# Reading the interface of a minibinder for a DUF192 protein

The surface that this three-helix minibinder covers on its target, a DUF192 domain-containing protein, spans a short helix and neighboring loops, with aromatic, aliphatic and charged side chains.

Target sequence: MAQLYRLETETGSVVAEHVEVADTLWSRFMGLMFRRELPASHGLAIRPCNSIHMFFMRFALDVVFVDGDGRVVRVVESIRPWRASSLVRGAKAAIELPAGTAARFGVAPGVLVRMVEAGPAAA

Starting binder: DIVEEQAKSMAKWILREVRSVKESPEEVREELKNMFKKLKEVIKKVYEKENNEEEKEKVLKFVERVEKLVFELFKKLQ

The predicted pose of the binder on its target:
Amino acid sequence: MAQLYRLETETGSVVAEHVEVADTLWSRFMGLMFRRELPASHGLAIRPCNSIHMFFMRFALDVVFVDGDGRVVRVVESIRPWRASSLVRGAKAAIELPAGTAARFGVAPGVLVRMVEAGPAAA
Amino acid sequence: DIVEEQAKSMAKWILREVRSVKESPEEVREELKNMFKKLKEVIKKVYEKENNEEEKEKVLKFVERVEKLVFELFKKLQ
Repeated sequence: MAQLYRLETETGSVVAEHVEVADTLWSRFMGLMFRRELPASHGLAIRPCNSIHMFFMRFALDVVFVDGDGRVVRVVESIRPWRASSLVRGAKAAIELPAGTAARFGVAPGVLVRMVEAGPAAA
Repeated sequence: DIVEEQAKSMAKWILREVRSVKESPEEVREELKNMFKKLKEVIKKVYEKENNEEEKEKVLKFVERVEKLVFELFKKLQ
């Protein structure tokens, strides 16, 4: 069973219920490549990470870059397949979310987020 | 050409990421070989499952171009 996390803002809003972690060279490179979708309330946290690529992606994503304390330093909204971000100064991780999620939950630079253990996906 | 620019962008990204994790040139070279081998295997499986031989061939050719560019860039840094 993969360990899943819930992504929350400091005010208690739940941005995503089912966030996976990619923390090996291979998993960080693969990310969500070739997947047909990223379902609502799902996400992928890539760490360490200070830039992202969309090679072989099949859909757009919101990408939330956070520093070592979980504070958002940049949000790239709806980055399309085959685009990439620049290097994000201060970023220690990137959290990939369905396009539109950041705006929906008010995730913006300066917001503090945290990853809370959620156990196996509840389906 | 946009396809070539995409290949160059991917090559630069891959080389940068591998060099950030591996310390010696030999370790970098071996990891690059391993990553491209695994990537080609994933591509074959994905497109065979989708029964799309034409796209499989196009994507594999693109990845081979990226691989060539990565090793050219790596050689320049030696």

Every structure and binding outcome here is a computer prediction, not a measurement. Each mutant is built on and compared with the reference, the best design so far, which changes only where stated. Residues belong to the binder unless marked as the target's.

## Mutant 1

Problem: Are glutamate in place of Tyr47 and glutamine in place of Glu50 together a help, a hindrance, or neither?

Solution: A predicted hindrance. On helix 2, Glu50 forms salt bridges with target Arg36 and Arg58, which neutral glutamine cannot keep. Position 47 also loses a glancing contact with target Phe34, so either swap may contribute.

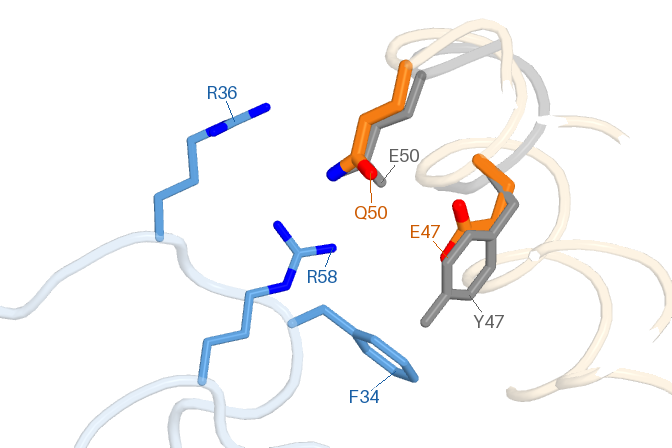
Glutamate replaces Tyr47 and glutamine replaces Glu50 (old side chains gray, new orange), beside target Phe34, Arg36 and Arg58 (blue). Throughout, dashed lines are the polar contacts of just the one model drawn; only those that persist from model to model count as bonds in the text.

## Mutant 2

Problem: Is the binder worse than the reference with tryptophan in place of Phe62?

Solution: No, predicted binding is about the same. Either ring on helix 3 rests against target Phe56 and Trp82, so the extra bulk seems to add little. Phe62 stays.

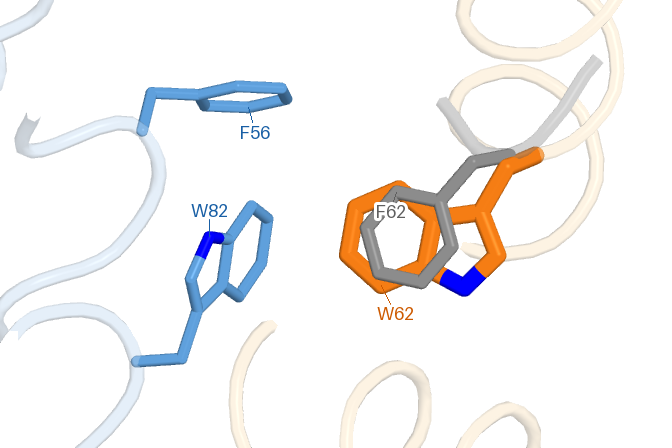
Tryptophan replaces Phe62, beside target Phe56 and Trp82.

## Mutant 3

Problem: Do methionine in place of Val21 and isoleucine in place of Glu50 cost us any binding?

Solution: Yes, much predicted binding is lost. Position 21, on helix 1, shifts from target Leu25 to Arg28, while Ile50 finds no lasting partner. The vanished salt bridges are a plausible cause, though neither swap is isolated.

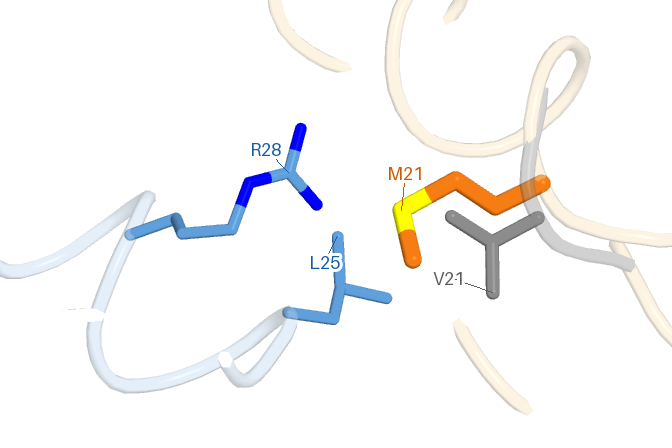
Methionine replaces Val21, beside target Leu25 and Arg28.

## Mutant 4

Problem: What is your verdict on leucine in place of Val18 with glutamate in place of Ile43: help, hindrance, or neither?

Solution: A large predicted hindrance. Val18 on helix 1 only grazes target Leu25, whereas Ile43 on helix 2 lies against target Phe34. A charge beside that ring may be costly, but the mutant cannot be reliably placed on the target, so its contacts are unknown.

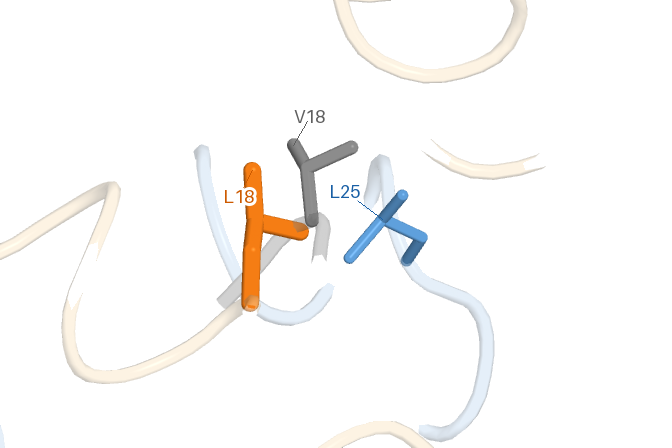
Leucine replaces Val18, beside target Leu25.

## Mutant 5

Problem: Does tyrosine in place of Met35 make a worse binder than the reference?

Solution: Yes, it is predicted to bind worse. Tyrosine keeps this helix 2 position's contacts with target Leu25 and Phe29 and adds target Trp26. The contacts alone do not explain the loss; perhaps flexible methionine fits better.

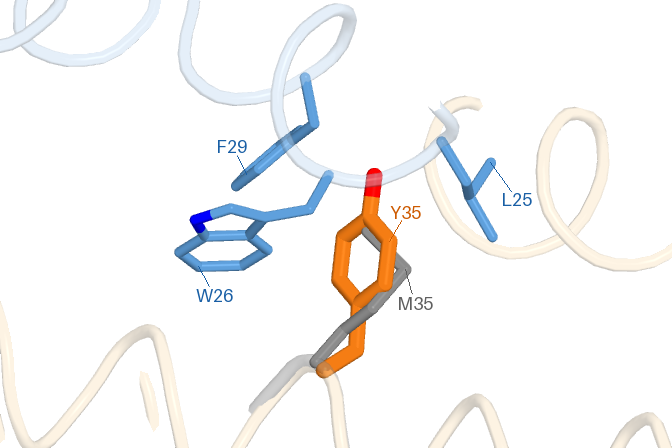
Tyrosine replaces Met35, beside target Leu25, Trp26 and Phe29.

## Mutant 6

Problem: Does valine in place of Phe62 cost us anything?

Solution: Yes, computed binding falls. Valine still reaches target Phe56 and Trp82, but probably covers them less fully than a ring does. Gains elsewhere, including a hydrogen bond from Trp13 to target Ser51, do not compensate.

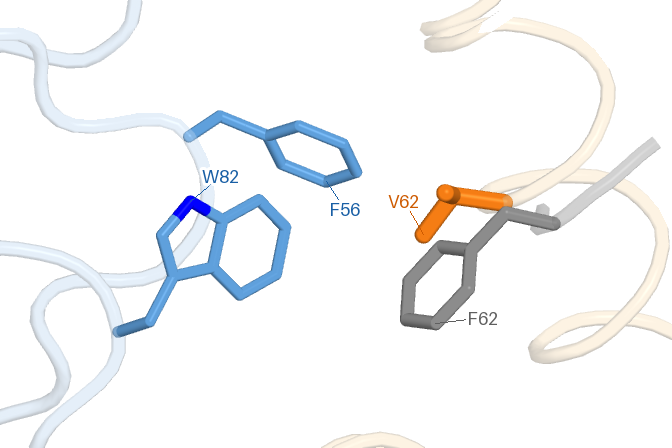
Valine replaces Phe62, beside target Phe56 and Trp82.

## Mutant 7

Problem: Is arginine in place of Gln6 a help, a hindrance, or neither?

Solution: A predicted help, and Arg6 joins the reference. Both side chains reach from helix 1 to target Trp82. Arginine's positive charge may interact favorably with that electron-rich ring, a cation–π pairing.

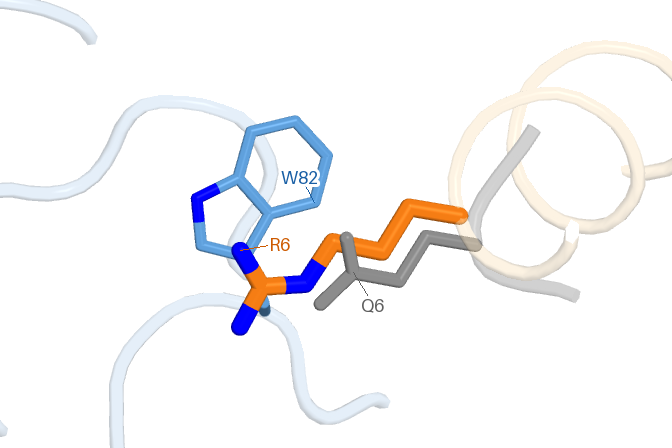
Arginine replaces Gln6, beside target Trp82.

## Mutant 8

Problem: Is the binder worse with glutamine in place of Glu31?

Solution: Yes, predicted binding is far worse. Glu31 on helix 2 leans on target Leu25; glutamine hardly meets it, and Val21 and Met35 lose it too. This patch appears to loosen, though the contacts do not reveal why the charge matters.

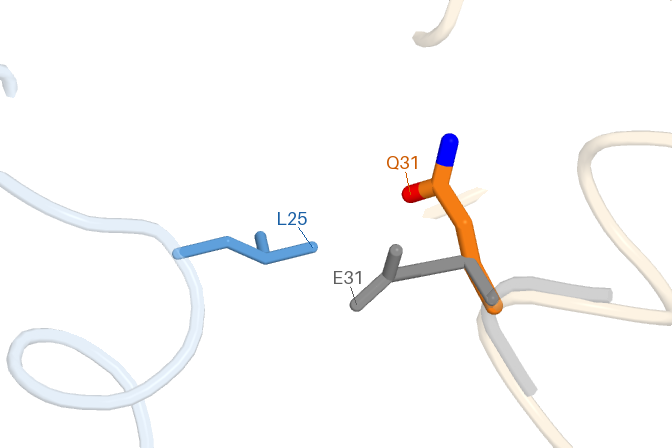
Glutamine replaces Glu31, beside target Leu25.

## Mutant 9

Problem: Is there a cost to phenylalanine in place of Arg6?

Solution: Yes, modelled binding weakens. Phenylalanine also contacts target Trp82 but, like glutamine, is uncharged, which suggests that arginine's charge matters here.

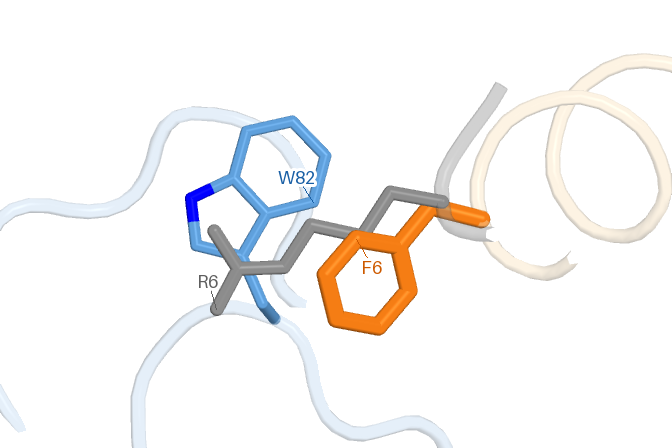
Phenylalanine replaces Arg6, beside target Trp82.

## Mutant 10

Problem: Do glutamine in place of Arg6 and leucine in place of Tyr47 help, hinder, or neither?

Solution: They greatly hinder predicted binding. Gln6 only brushes target Trp82, and Leu47 gives up tyrosine's contact with target Phe34. Trp13 also loses target Phe55, and Glu50 its salt bridge to target Arg36. Undoing Arg6 probably contributes, but leucine's share is unknown.

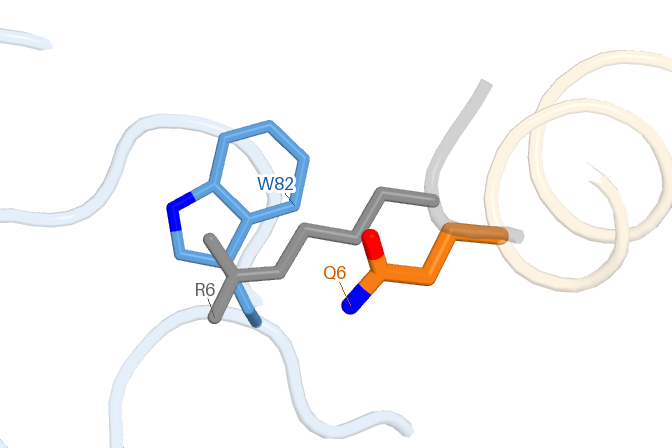
Glutamine replaces Arg6, beside target Trp82.

## Mutant 11

Problem: Is the binder worse with isoleucine in place of Met10 and valine in place of Leu39?

Solution: Yes, it is expected to bind far worse. In the reference, Met10 on helix 1 meets target Phe29, Phe55 and Phe56, and Leu39 on helix 2 meets target Phe29 and Phe34. Shorter, β-branched side chains may fill this space poorly, but no trustworthy arrangement of the complex emerges to confirm it.

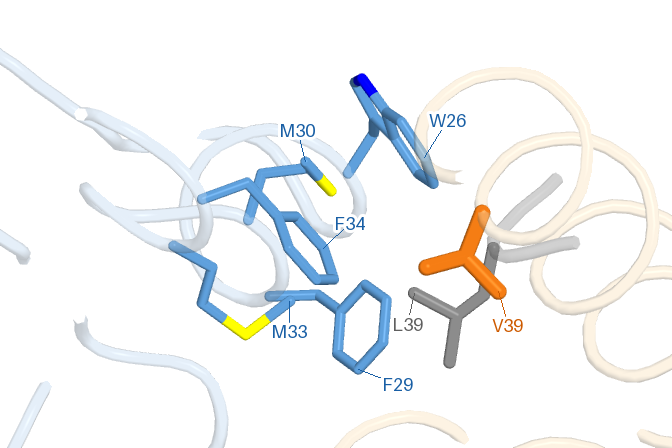
Valine replaces Leu39, with target Trp26, Phe29, Met30, Met33 and Phe34.

## Mutant 12

Problem: Does glutamine in place of Glu50, on its own, cost us anything?

Solution: Yes, predicted binding drops. The salt bridges to target Arg36 and Arg58 give way to a faint contact with the latter. With the swap isolated, the negative charge looks valuable in itself.

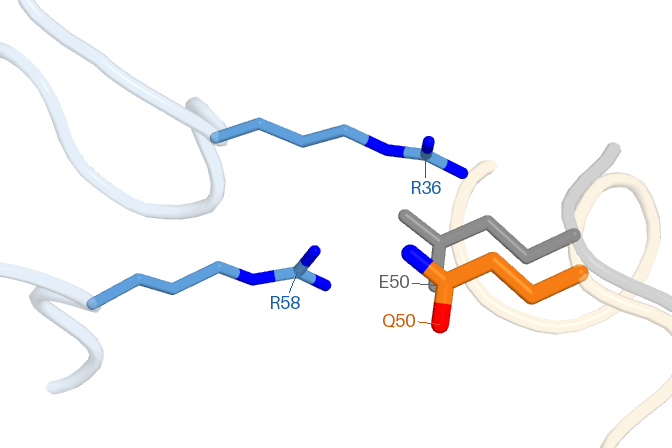
Glutamine replaces Glu50, beside target Arg36 and Arg58.

## Mutant 13

Problem: How do you judge lysine in place of Phe62: help, hindrance, or neither?

Solution: A large hindrance to computed binding. Lysine still lies against target Phe56 and Trp82, but its charge probably suits this nonpolar spot poorly. Met10 loses target Phe56, Trp13 loses target Phe55, and Arg6 now sits near the like charge of target Arg83.

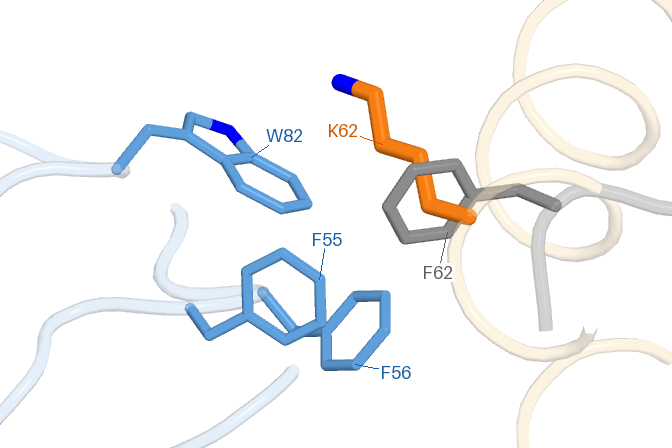
Lysine replaces Phe62, beside target Phe55, Phe56 and Trp82.

## Mutant 14

Problem: Does tyrosine in place of Glu17 leave the binder worse than the reference?

Solution: No, it is predicted to bind better, and Tyr17 is carried forward. This helix 1 position trades a salt bridge with target Arg28 for packing against target Leu25, Arg28 and Phe29, plus a hydrogen bond to that leucine's backbone. The broader fit apparently outweighs the lost charge pair.

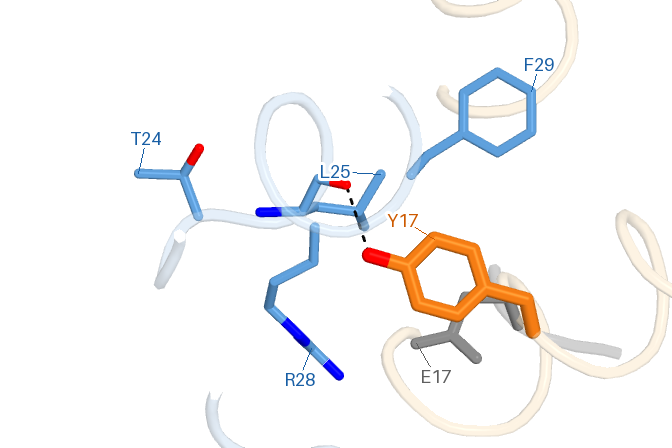
Tyrosine replaces Glu17, beside target Thr24, Leu25, Arg28 and Phe29.

## Mutant 15

Problem: Do asparagine in place of Val21 and serine in place of Val59 cost any binding?

Solution: No, predicted binding improves, and both enter the reference. Asn21 keeps contact with target Leu25 and adds a hydrogen bond to target Arg28. Ser59 on helix 3 stays against target Phe56, which Ile43 now also reaches. Either swap, or both, could be responsible.

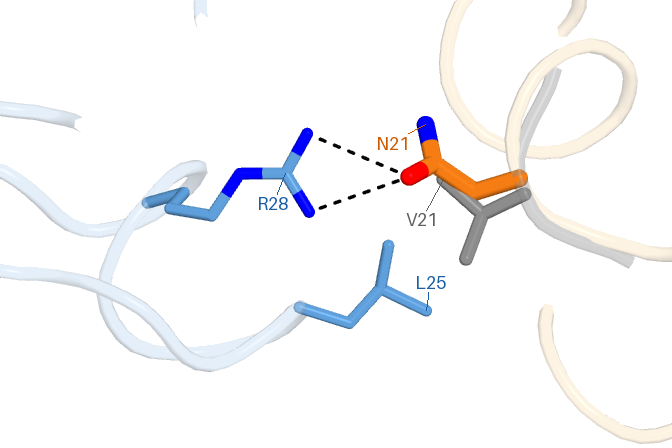
Asparagine replaces Val21, beside target Leu25 and Arg28.

## Mutant 16

Problem: Is tryptophan in place of Lys38 a help, a hindrance, or neither?

Solution: A predicted hindrance. Both side chains extend from helix 2 to target Trp26, so the contacts leave the loss unexplained. A flexible, positive side chain may suit that ring better.

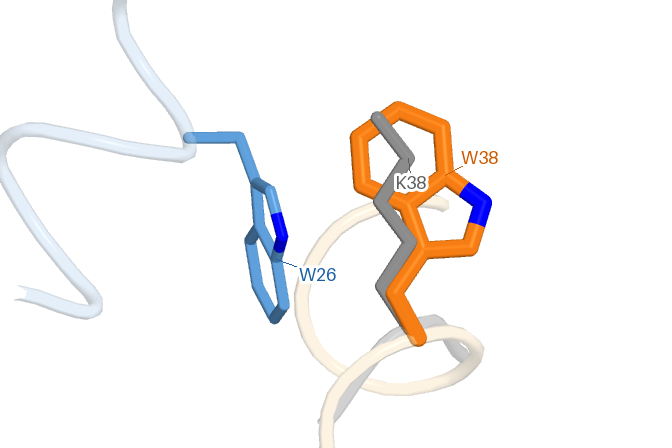
Tryptophan replaces Lys38, beside target Trp26.

## What this target wants

The best design overall is mutant 15, carrying Arg6, Tyr17, Asn21 and Ser59. It is predicted to bind far better than the start, with a confidently modelled interface.

Final binder: DIVEERAKSMAKWILRYVRSNKESPEEVREELKNMFKKLKEVIKKVYEKENNEEEKEKSLKFVERVEKLVFELFKKLQ

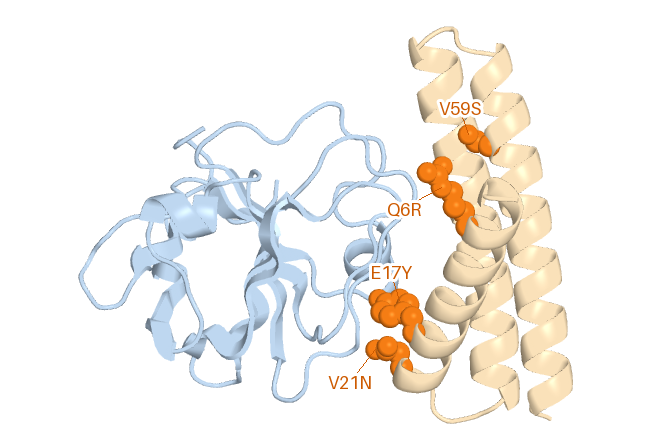
The final complex shows the target in pale blue, the binder in pale orange and the swapped side chains as orange spheres.

The predictions favor a nonpolar center, with Met10, Trp13, Met35, Leu39 and Ile43 covering the target's phenylalanines and an aromatic ring at position 62 against target Phe56 and Trp82. Around it, they favor positive side chains at 6 and 38 beside the target's tryptophans, glutamate at 50 facing target Arg58, and glutamate at 31 by target Leu25. Tyrosine is preferred at 17, where it both packs and hydrogen bonds, while Asn21 and Ser59 are supported only as a pair.

They disfavor neutralizing Glu31 or Glu50, placing valine or lysine at 62, and adding the rings tried at 6, 35 and 38. Paired swaps that put a charge at 43 or β-branching at 10 and 39 also fare badly. Even on this aromatic surface, an extra ring does not by itself improve predicted binding.